A lysine in a strand of the target gives this binding site its landmark. The target is an AflR-like C6 transcription factor from Aspergillus, and the binder is a minibinder of 63 residues.

Target sequence: METEETCQCSMNSLQILTELRNVHTVVELGTILDLVHRVYSQGQTILQCKDCRNHPPSSFVTIPALAEQCLCLFEAICLAYGISRQNTLFDPGALAFEQPLPQFICIRSKVQLGEMEMDEEDSGVLVRMLLSCNLIKLVDLLKALREVLRSLSKDNAQSHRTGPLRTCESSVESTIRRFALFMEQIELISH
Starting binder: MNPKDIKKLKKIILEPREKYGDPSNVVTLRIGDDDDPVIVKFRLEFDDDDNITFYYIGRVKKK

A model of the two together, with the target as the first chain:
Amino acid sequence: METEETCQCSMNSLQILTELRNVHTVVELGTILDLVHRVYSQGQTILQCKDCRNHPPSSFVTIPALAEQCLCLFEAICLAYGISRQNTLFDPGALAFEQPLPQFICIRSKVQLGEMEMDEEDSGVLVRMLLSCNLIKLVDLLKALREVLRSLSKDNAQSHRTGPLRTCESSVESTIRRFALFMEQIELISH
Amino acid sequence: MNPKDIKKLKKIILEPREKYGDPSNVVTLRIGDDDDPVIVKFRLEFDDDDNITFYYIGRVKKK
């Protein structure tokens, strides 16, 4: 923060991305929830940052990247807690090619309501609730970003600056669709 | 969330609070080891469309 008037949003996002790349593949449920919270908080900070709005789209592009890393964490939760998605995670024939091995492996953690330890069935319900709520929060963040990008594209009267913003909008839209598909798969549960 | 999970959540979380007259909708979950759990606090409200309000606080090395 020497002479340049830049916010720290890009550096903070890179810090989280670097941590995600360097964390051990084996993570506890609590660690996942903390990481997701940090991503959500960083995304909100970026959306409220004046410097990011004045220098688009650099920090904005980190939000969908971080959100997609959260999907990897959510996949690990699904595997650990037996949350079936239709055929995307547990198709043995699909495991060894385009769908790489899971980036993360979640360790089951004790879940307590207050001081009362929950049994396995009730823990599963609470974990599914936490998963659903965090998915919704990240989708809301992505939709808020989409609206900010639309506003910025509209305010740039010089047409040449819309190229990078359109690319970012496309990335955000793609990420929203991935979240929607993921949520549909776990919400519907195989029929 | 599917309907079975929603019924279970209401049974696990809402019914005890209604029975004991707890006006706070804030629920605290402790996740992980007893010596360093992640604390999740949330408010759980269900309307006719089963919308859920969620407010999270984790135990962190803040920054």

That lysine is the target's Lys110. The strand it begins runs on through Val111, Gln112 and Leu113, and the binder's first strand pairs with it, backbone to backbone. Beside it, target helices offer a greasy surface (Leu126, Met129, Leu130) and an acidic patch (Glu121, Asp122). The binder's first helix lies over these.

Every structure and every effect on binding below comes from a model that predicts the complex and judges its interface; nothing was measured. "The parent" is the best design so far, and each variant is compared with it.

### V27A and G32K

In the parent, binder Val27 lightly touches the target's Leu113, and binder Gly32 pairs through its backbone with Lys110. What happens when V27A trims the first and G32K gives the second a long, charged side chain?

Predicted binding is reduced, so the parent stays. Ala27 makes only light contacts, Lys32 just grazes the target's Glu28, and the pose shifts. The lost backbone pairing at Lys110 is a plausible cause, though the two swaps can't be separated.

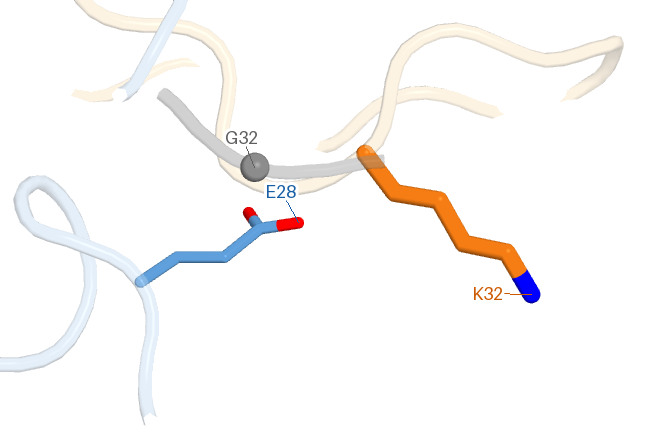
Close-up of G32K, with the old side chain in gray, the new one in orange and the target's Glu28 in blue; the old binder is laid onto the new pose. Throughout, dashed lines are the polar contacts of just the one model drawn; the text counts only contacts that most of the models share.

### I13R and L29I

Binder Leu29 sits against the target's Leu113, Leu126 and Leu130, while binder Ile13 lightly touches Leu126. Can the site take I13R together with L29I?

The predicted effect is strongly negative, and the parent is kept. The model finds no reliable placement for this variant, so there are no new contacts to read. Arginine's charge probably suits the greasy surroundings of position 13 poorly, but L29I may share the blame.

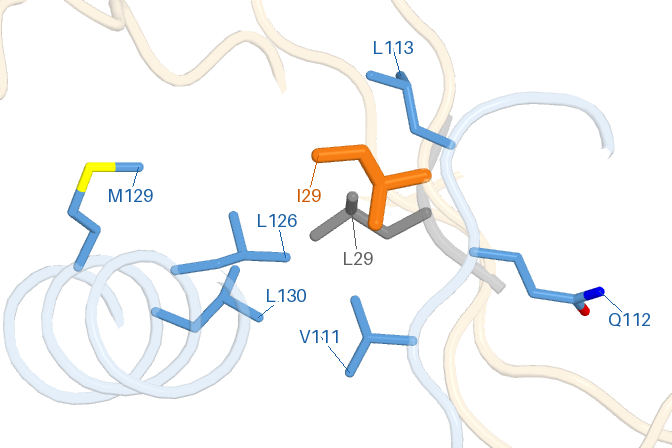
Close-up of L29I, with the target's Val111, Gln112, Leu113, Leu126, Met129 and Leu130.

### I13M and F54H

How much depends on binder Phe54, which rests against the target's Cys133? This variant swaps it by F54H and changes Ile13 again, this time by I13M.

Predicted binding is essentially unchanged, and the parent stays. Neither Met13 nor His54 holds a steady contact with the target, while binder Val27 now leans on Leu113. That gain may offset the lost contact at Cys133.

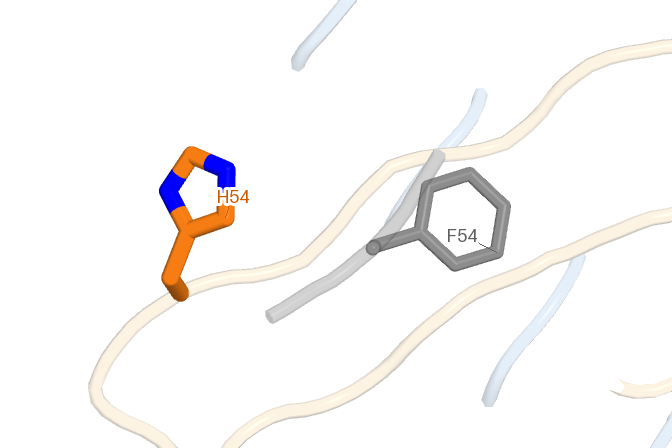
Close-up of F54H, with the old binder laid onto the new pose and no target residue near enough to be drawn.

### L9V and L44I

Binder Leu9 covers the target's Val125 and Met129, and binder Leu44 brushes Met129. Do L9V and L44I, which reshape both without adding polarity, matter?

No net change in affinity is expected, and the parent remains. The pose shifts: Val9 now rests on Leu126, and Ile44 grazes the same residue. Both new side chains are still nonpolar, which likely helps the surface tolerate them.

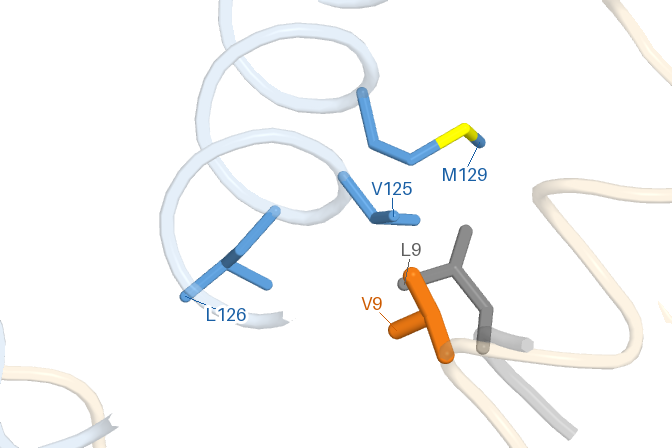
Close-up of L9V, with the target's Val125, Leu126 and Met129.

### F54W and R59A

What if Phe54 becomes a larger aromatic by F54W, while R59A removes a charged side chain that lightly touches the target's Asp34?

The predicted effect is neutral, so neither swap is carried forward. Trp54 keeps Cys133 and adds Met129, and Ala59 rests on the target's Leu33. Elsewhere, binder Thr28 loses its backbone pairing with Gly114 and Leu29 lets go of Leu130. Gains and losses may simply balance.

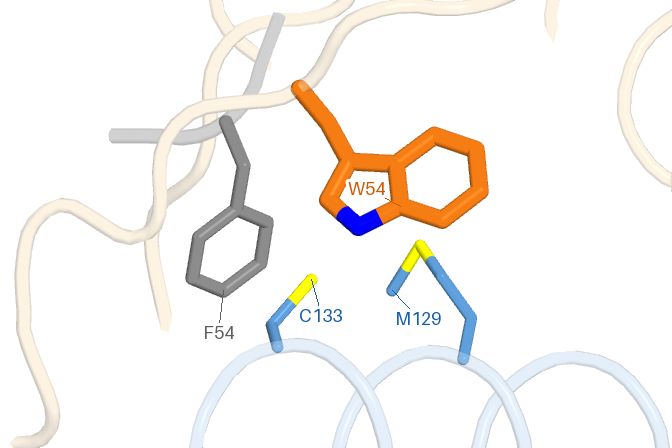
Close-up of F54W, with the target's Met129 and Cys133 and the old binder laid onto the new pose.

### R30S and D34E

Binder Arg30 pairs through its backbone with the target's Gln112, and binder Asp34 forms a salt bridge with Lys110. Does it matter if R30S shortens one and D34E lengthens the other?

Predicted binding holds level, and the parent stays. In a shifted pose, Ser30 pairs with Lys110 instead, while Glu34 only grazes that lysine. Backbone pairing does not depend on a particular side chain, which may be why the strand copes.

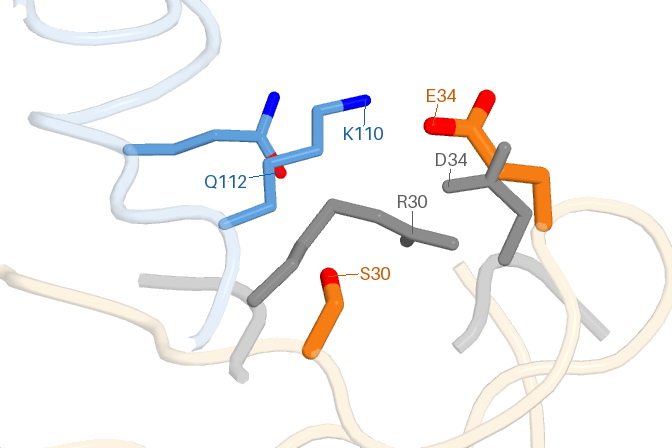
Close-up of R30S and D34E, with the target's Lys110 and Gln112 and the old binder laid onto the new pose.

### I12F and L29K

Binder Ile12 rests against the target's Asp122, and Leu29 still has its three leucines. Could I12F and L29K work there?

This variant is expected to reduce affinity severely, and the parent is kept. Again the model settles on no dependable pose. A charged lysine among Leu113, Leu126 and Leu130 is a likely problem, although I12F came along with it.

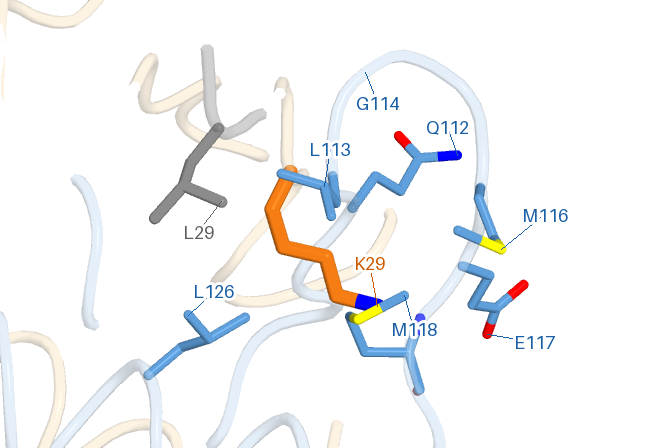
Close-up of L29K, laid onto the earlier design's pose, with the target's Gln112, Leu113, Gly114, Met116, Glu117, Met118 and Leu126.

### G32I and D36S

Gly32 offers Lys110 only its backbone, and binder Asp36 has no steady contact. What do G32I and D36S do together?

Predicted binding is improved, and this variant becomes the new parent, carrying both swaps. Ile32 keeps the backbone pairing and lays its side chain against Lys110 and Gln112; Ser36 grazes the target's Glu28. The nonpolar surface that glycine lacked is a likely contributor, but D36S can't be ruled out as another.

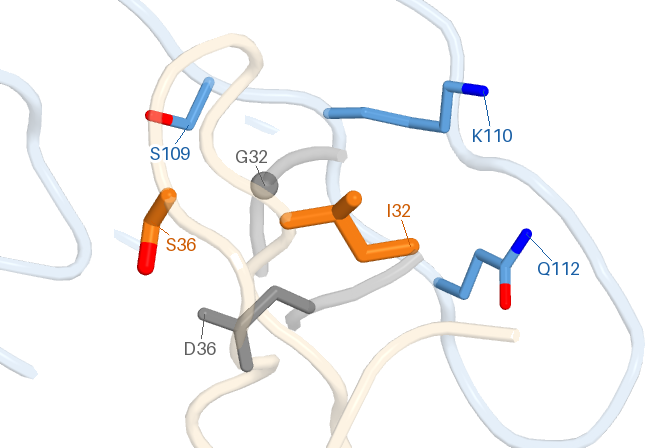
Close-up of G32I and D36S, with the target's Ser109, Lys110 and Gln112.

### I32Y and R59H

If a side chain fits at position 32, does a bigger, aromatic one? I32Y tests this alongside R59H, which replaces an arginine now resting on the target's Asp34.

Affinity is expected to fall, so the parent keeps Ile32 and Arg59. Tyr32 retains Lys110 and gains a hydrogen bond to Glu117, but gives up Gln112; His59 merely grazes Asp34. Binder Ile13 and Ile31 also lose nonpolar contacts with the target, which may outweigh the new bond.

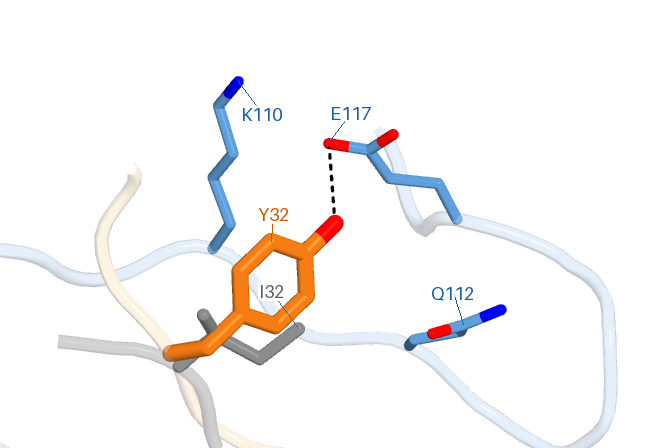
Close-up of I32Y, with the target's Lys110, Gln112 and Glu117.

### T28M and L44H

Thr28 pairs through its backbone with the target's Gly114, and Leu44 skims Leu113 and Leu126. What follows from T28M plus L44H?

A large drop in predicted binding, and the parent stands. The binder adopts a different pose, where Met28 has no steady contact and His44 lies against Leu130. Polar histidine is probably a weaker match than leucine for this greasy patch, but the effect of T28M is not isolated.

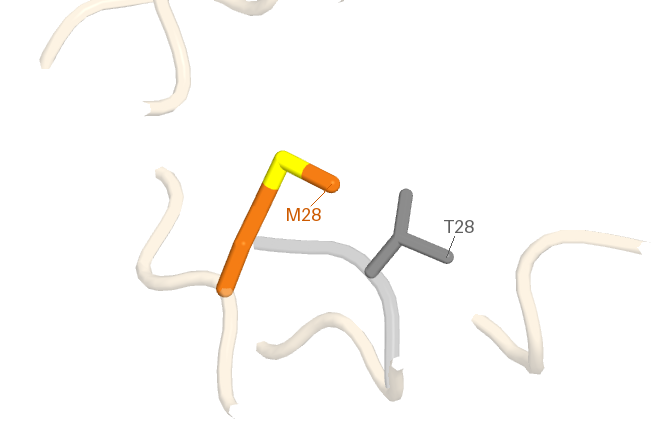
Close-up of T28M, with the old binder laid onto the new pose and no target residue near enough to be drawn.

### I13V and Y20F

Ile13 now rests on the target's Leu113, while binder Tyr20 has no steady contact. Do two small trims, I13V and Y20F, register at all?

They do: the predicted effect is positive, and both swaps pass into the new parent. Yet Val13 keeps the same contact with Leu113, and Phe20 still touches nothing steadily. The contacts don't explain the gain, nor show which swap brings it.

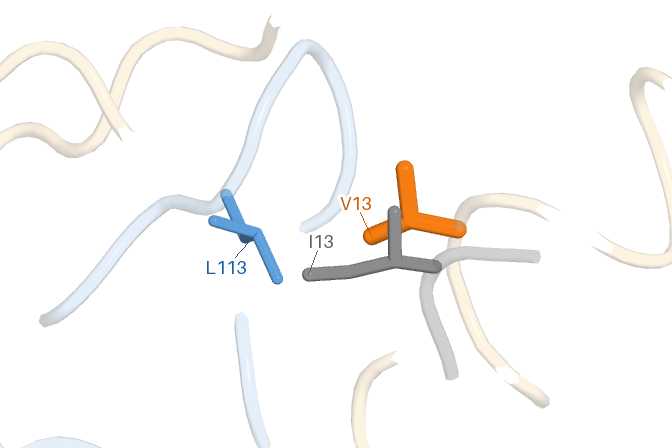
Close-up of I13V, with the target's Leu113.

### V27L and T53S

Val27 sits on Leu113, and binder Thr53 has no steady contact. Is there room for one more carbon at position 27, with V27L and T53S made together?

Predicted binding is reduced, and the parent is unchanged. Leu27 still meets Leu113, but Val13 loses that same residue and Leu9 comes off Val125. The larger side chain may be crowding its neighbor.

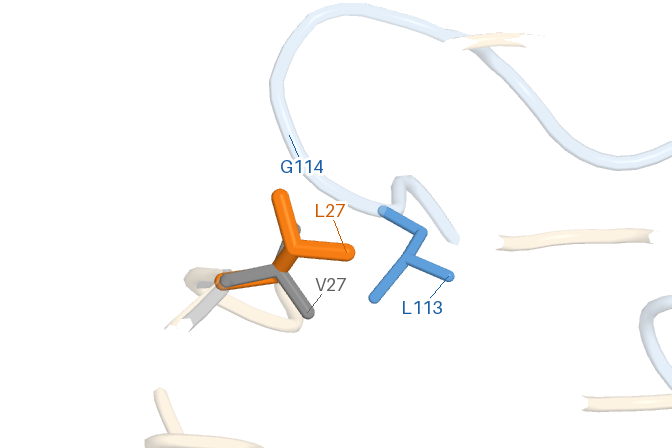
Close-up of V27L, with the target's Leu113 and Gly114.

### K8G and R30N

Binder Lys8 forms salt bridges with the target's Glu121 and Asp122. Arg30 pairs with Gln112 and also reaches the backbone of Gly114 with its side chain. How does the interface fare with K8G and R30N?

Worse: the variant is expected to reduce affinity, and the parent stays. Gly8 keeps only a backbone hydrogen bond to Asp122, and Asn30 keeps the strand pairing but not the bond to Gly114. Losing a positive charge opposite two acids is a likely cost.

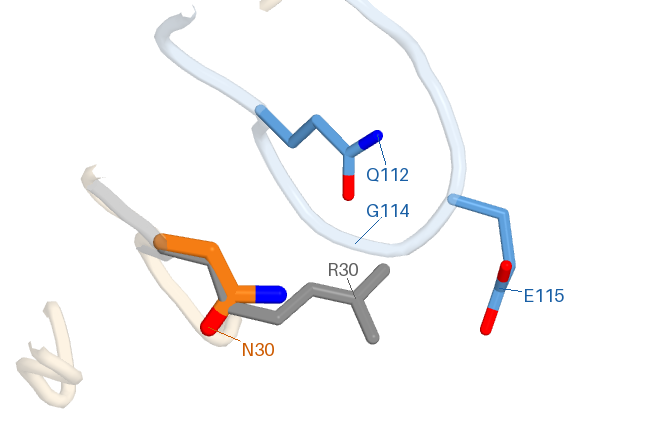
Close-up of R30N, with the target's Gln112, Gly114 and Glu115.

### I12D and I32F

Ile12 lies against the target's Met116 and Asp122, and Ile32 against Gln112 while pairing with Lys110. Will the site accept I12D with I32F?

The predicted effect is strongly negative, and the parent is retained. No trustworthy pose emerges. Asp12 would put a negative charge close to Asp122, a probable source of repulsion; how much Phe32 adds is unknown.

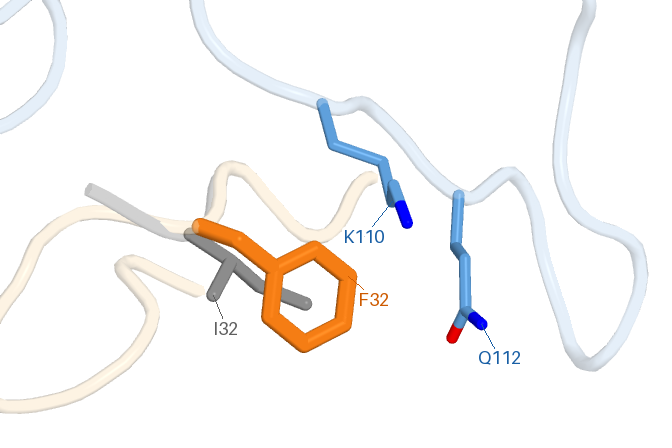
Close-up of I32F, with the target's Lys110 and Gln112.

### K4R and L44D

Binder Lys4 has no steady contact, and Leu44 skims Leu113 and Leu126. What does the model make of K4R and L44D?

Predicted binding falls sharply, so the parent holds. Neither Arg4 nor Asp44 has a steady contact, and Leu9 loses Leu126. K4R preserves the charge, so the acid placed near leucines is the likelier culprit, though not a proven one.

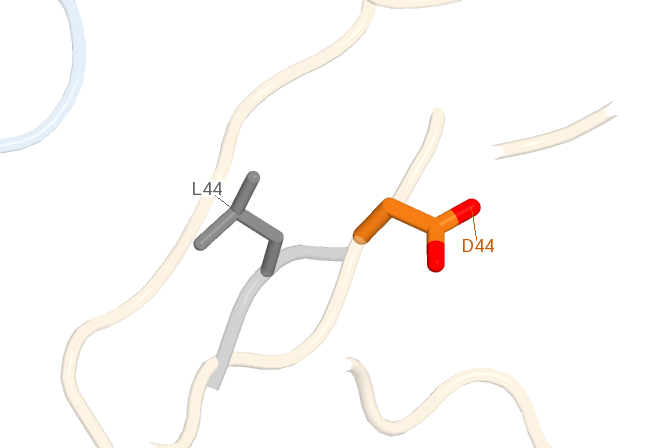
Close-up of L44D, with the old binder laid onto the new pose and no target residue near enough to be drawn.

### What this target wants

The best design overall is the last parent, carrying G32I, D36S, I13V and Y20F. Its predicted binding is far better than the starting design's.

Final binder: MNPKDIKKLKKIVLEPREKFGDPSNVVTLRIIDDDSPVIVKFRLEFDDDDNITFYYIGRVKKK

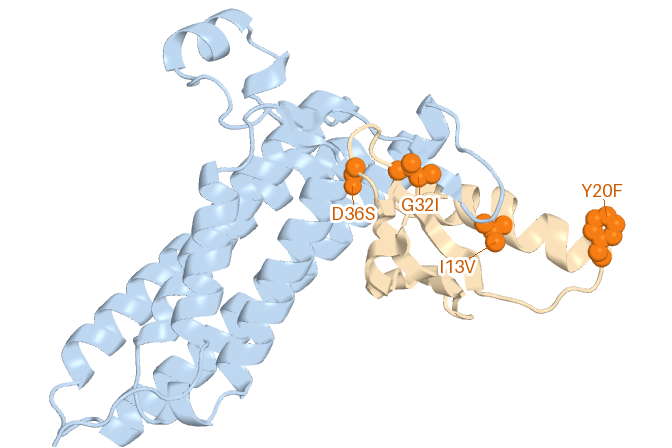
The whole final complex, with the target in pale blue, the binder in pale orange and the side chains that differ from the start as orange spheres.

The predictions favor a binder strand, residues 28 to 32, paired with the target's strand from Lys110 to Gly114. At position 32 they favor isoleucine; variants with lysine, tyrosine or phenylalanine there all did worse, each alongside a second swap. Position 29 seems to want leucine, which meets Leu113 and Leu130, since both variants that changed it fell far. Position 27 looks best as valine, as the variants with alanine and leucine both lost ground.

On the helix, nonpolar side chains suit positions 9, 12 and 13, and Lys8 answers the acids Glu121 and Asp122. Position 54 is forgiving: histidine and tryptophan both left predictions level. Position 44 accepts isoleucine, while the variants with histidine or aspartate there dropped sharply.

What to avoid, then, is charge facing the leucines and a negative charge beside Asp122. Because swaps came in pairs, each of these lessons is a lead to test singly, not a settled rule.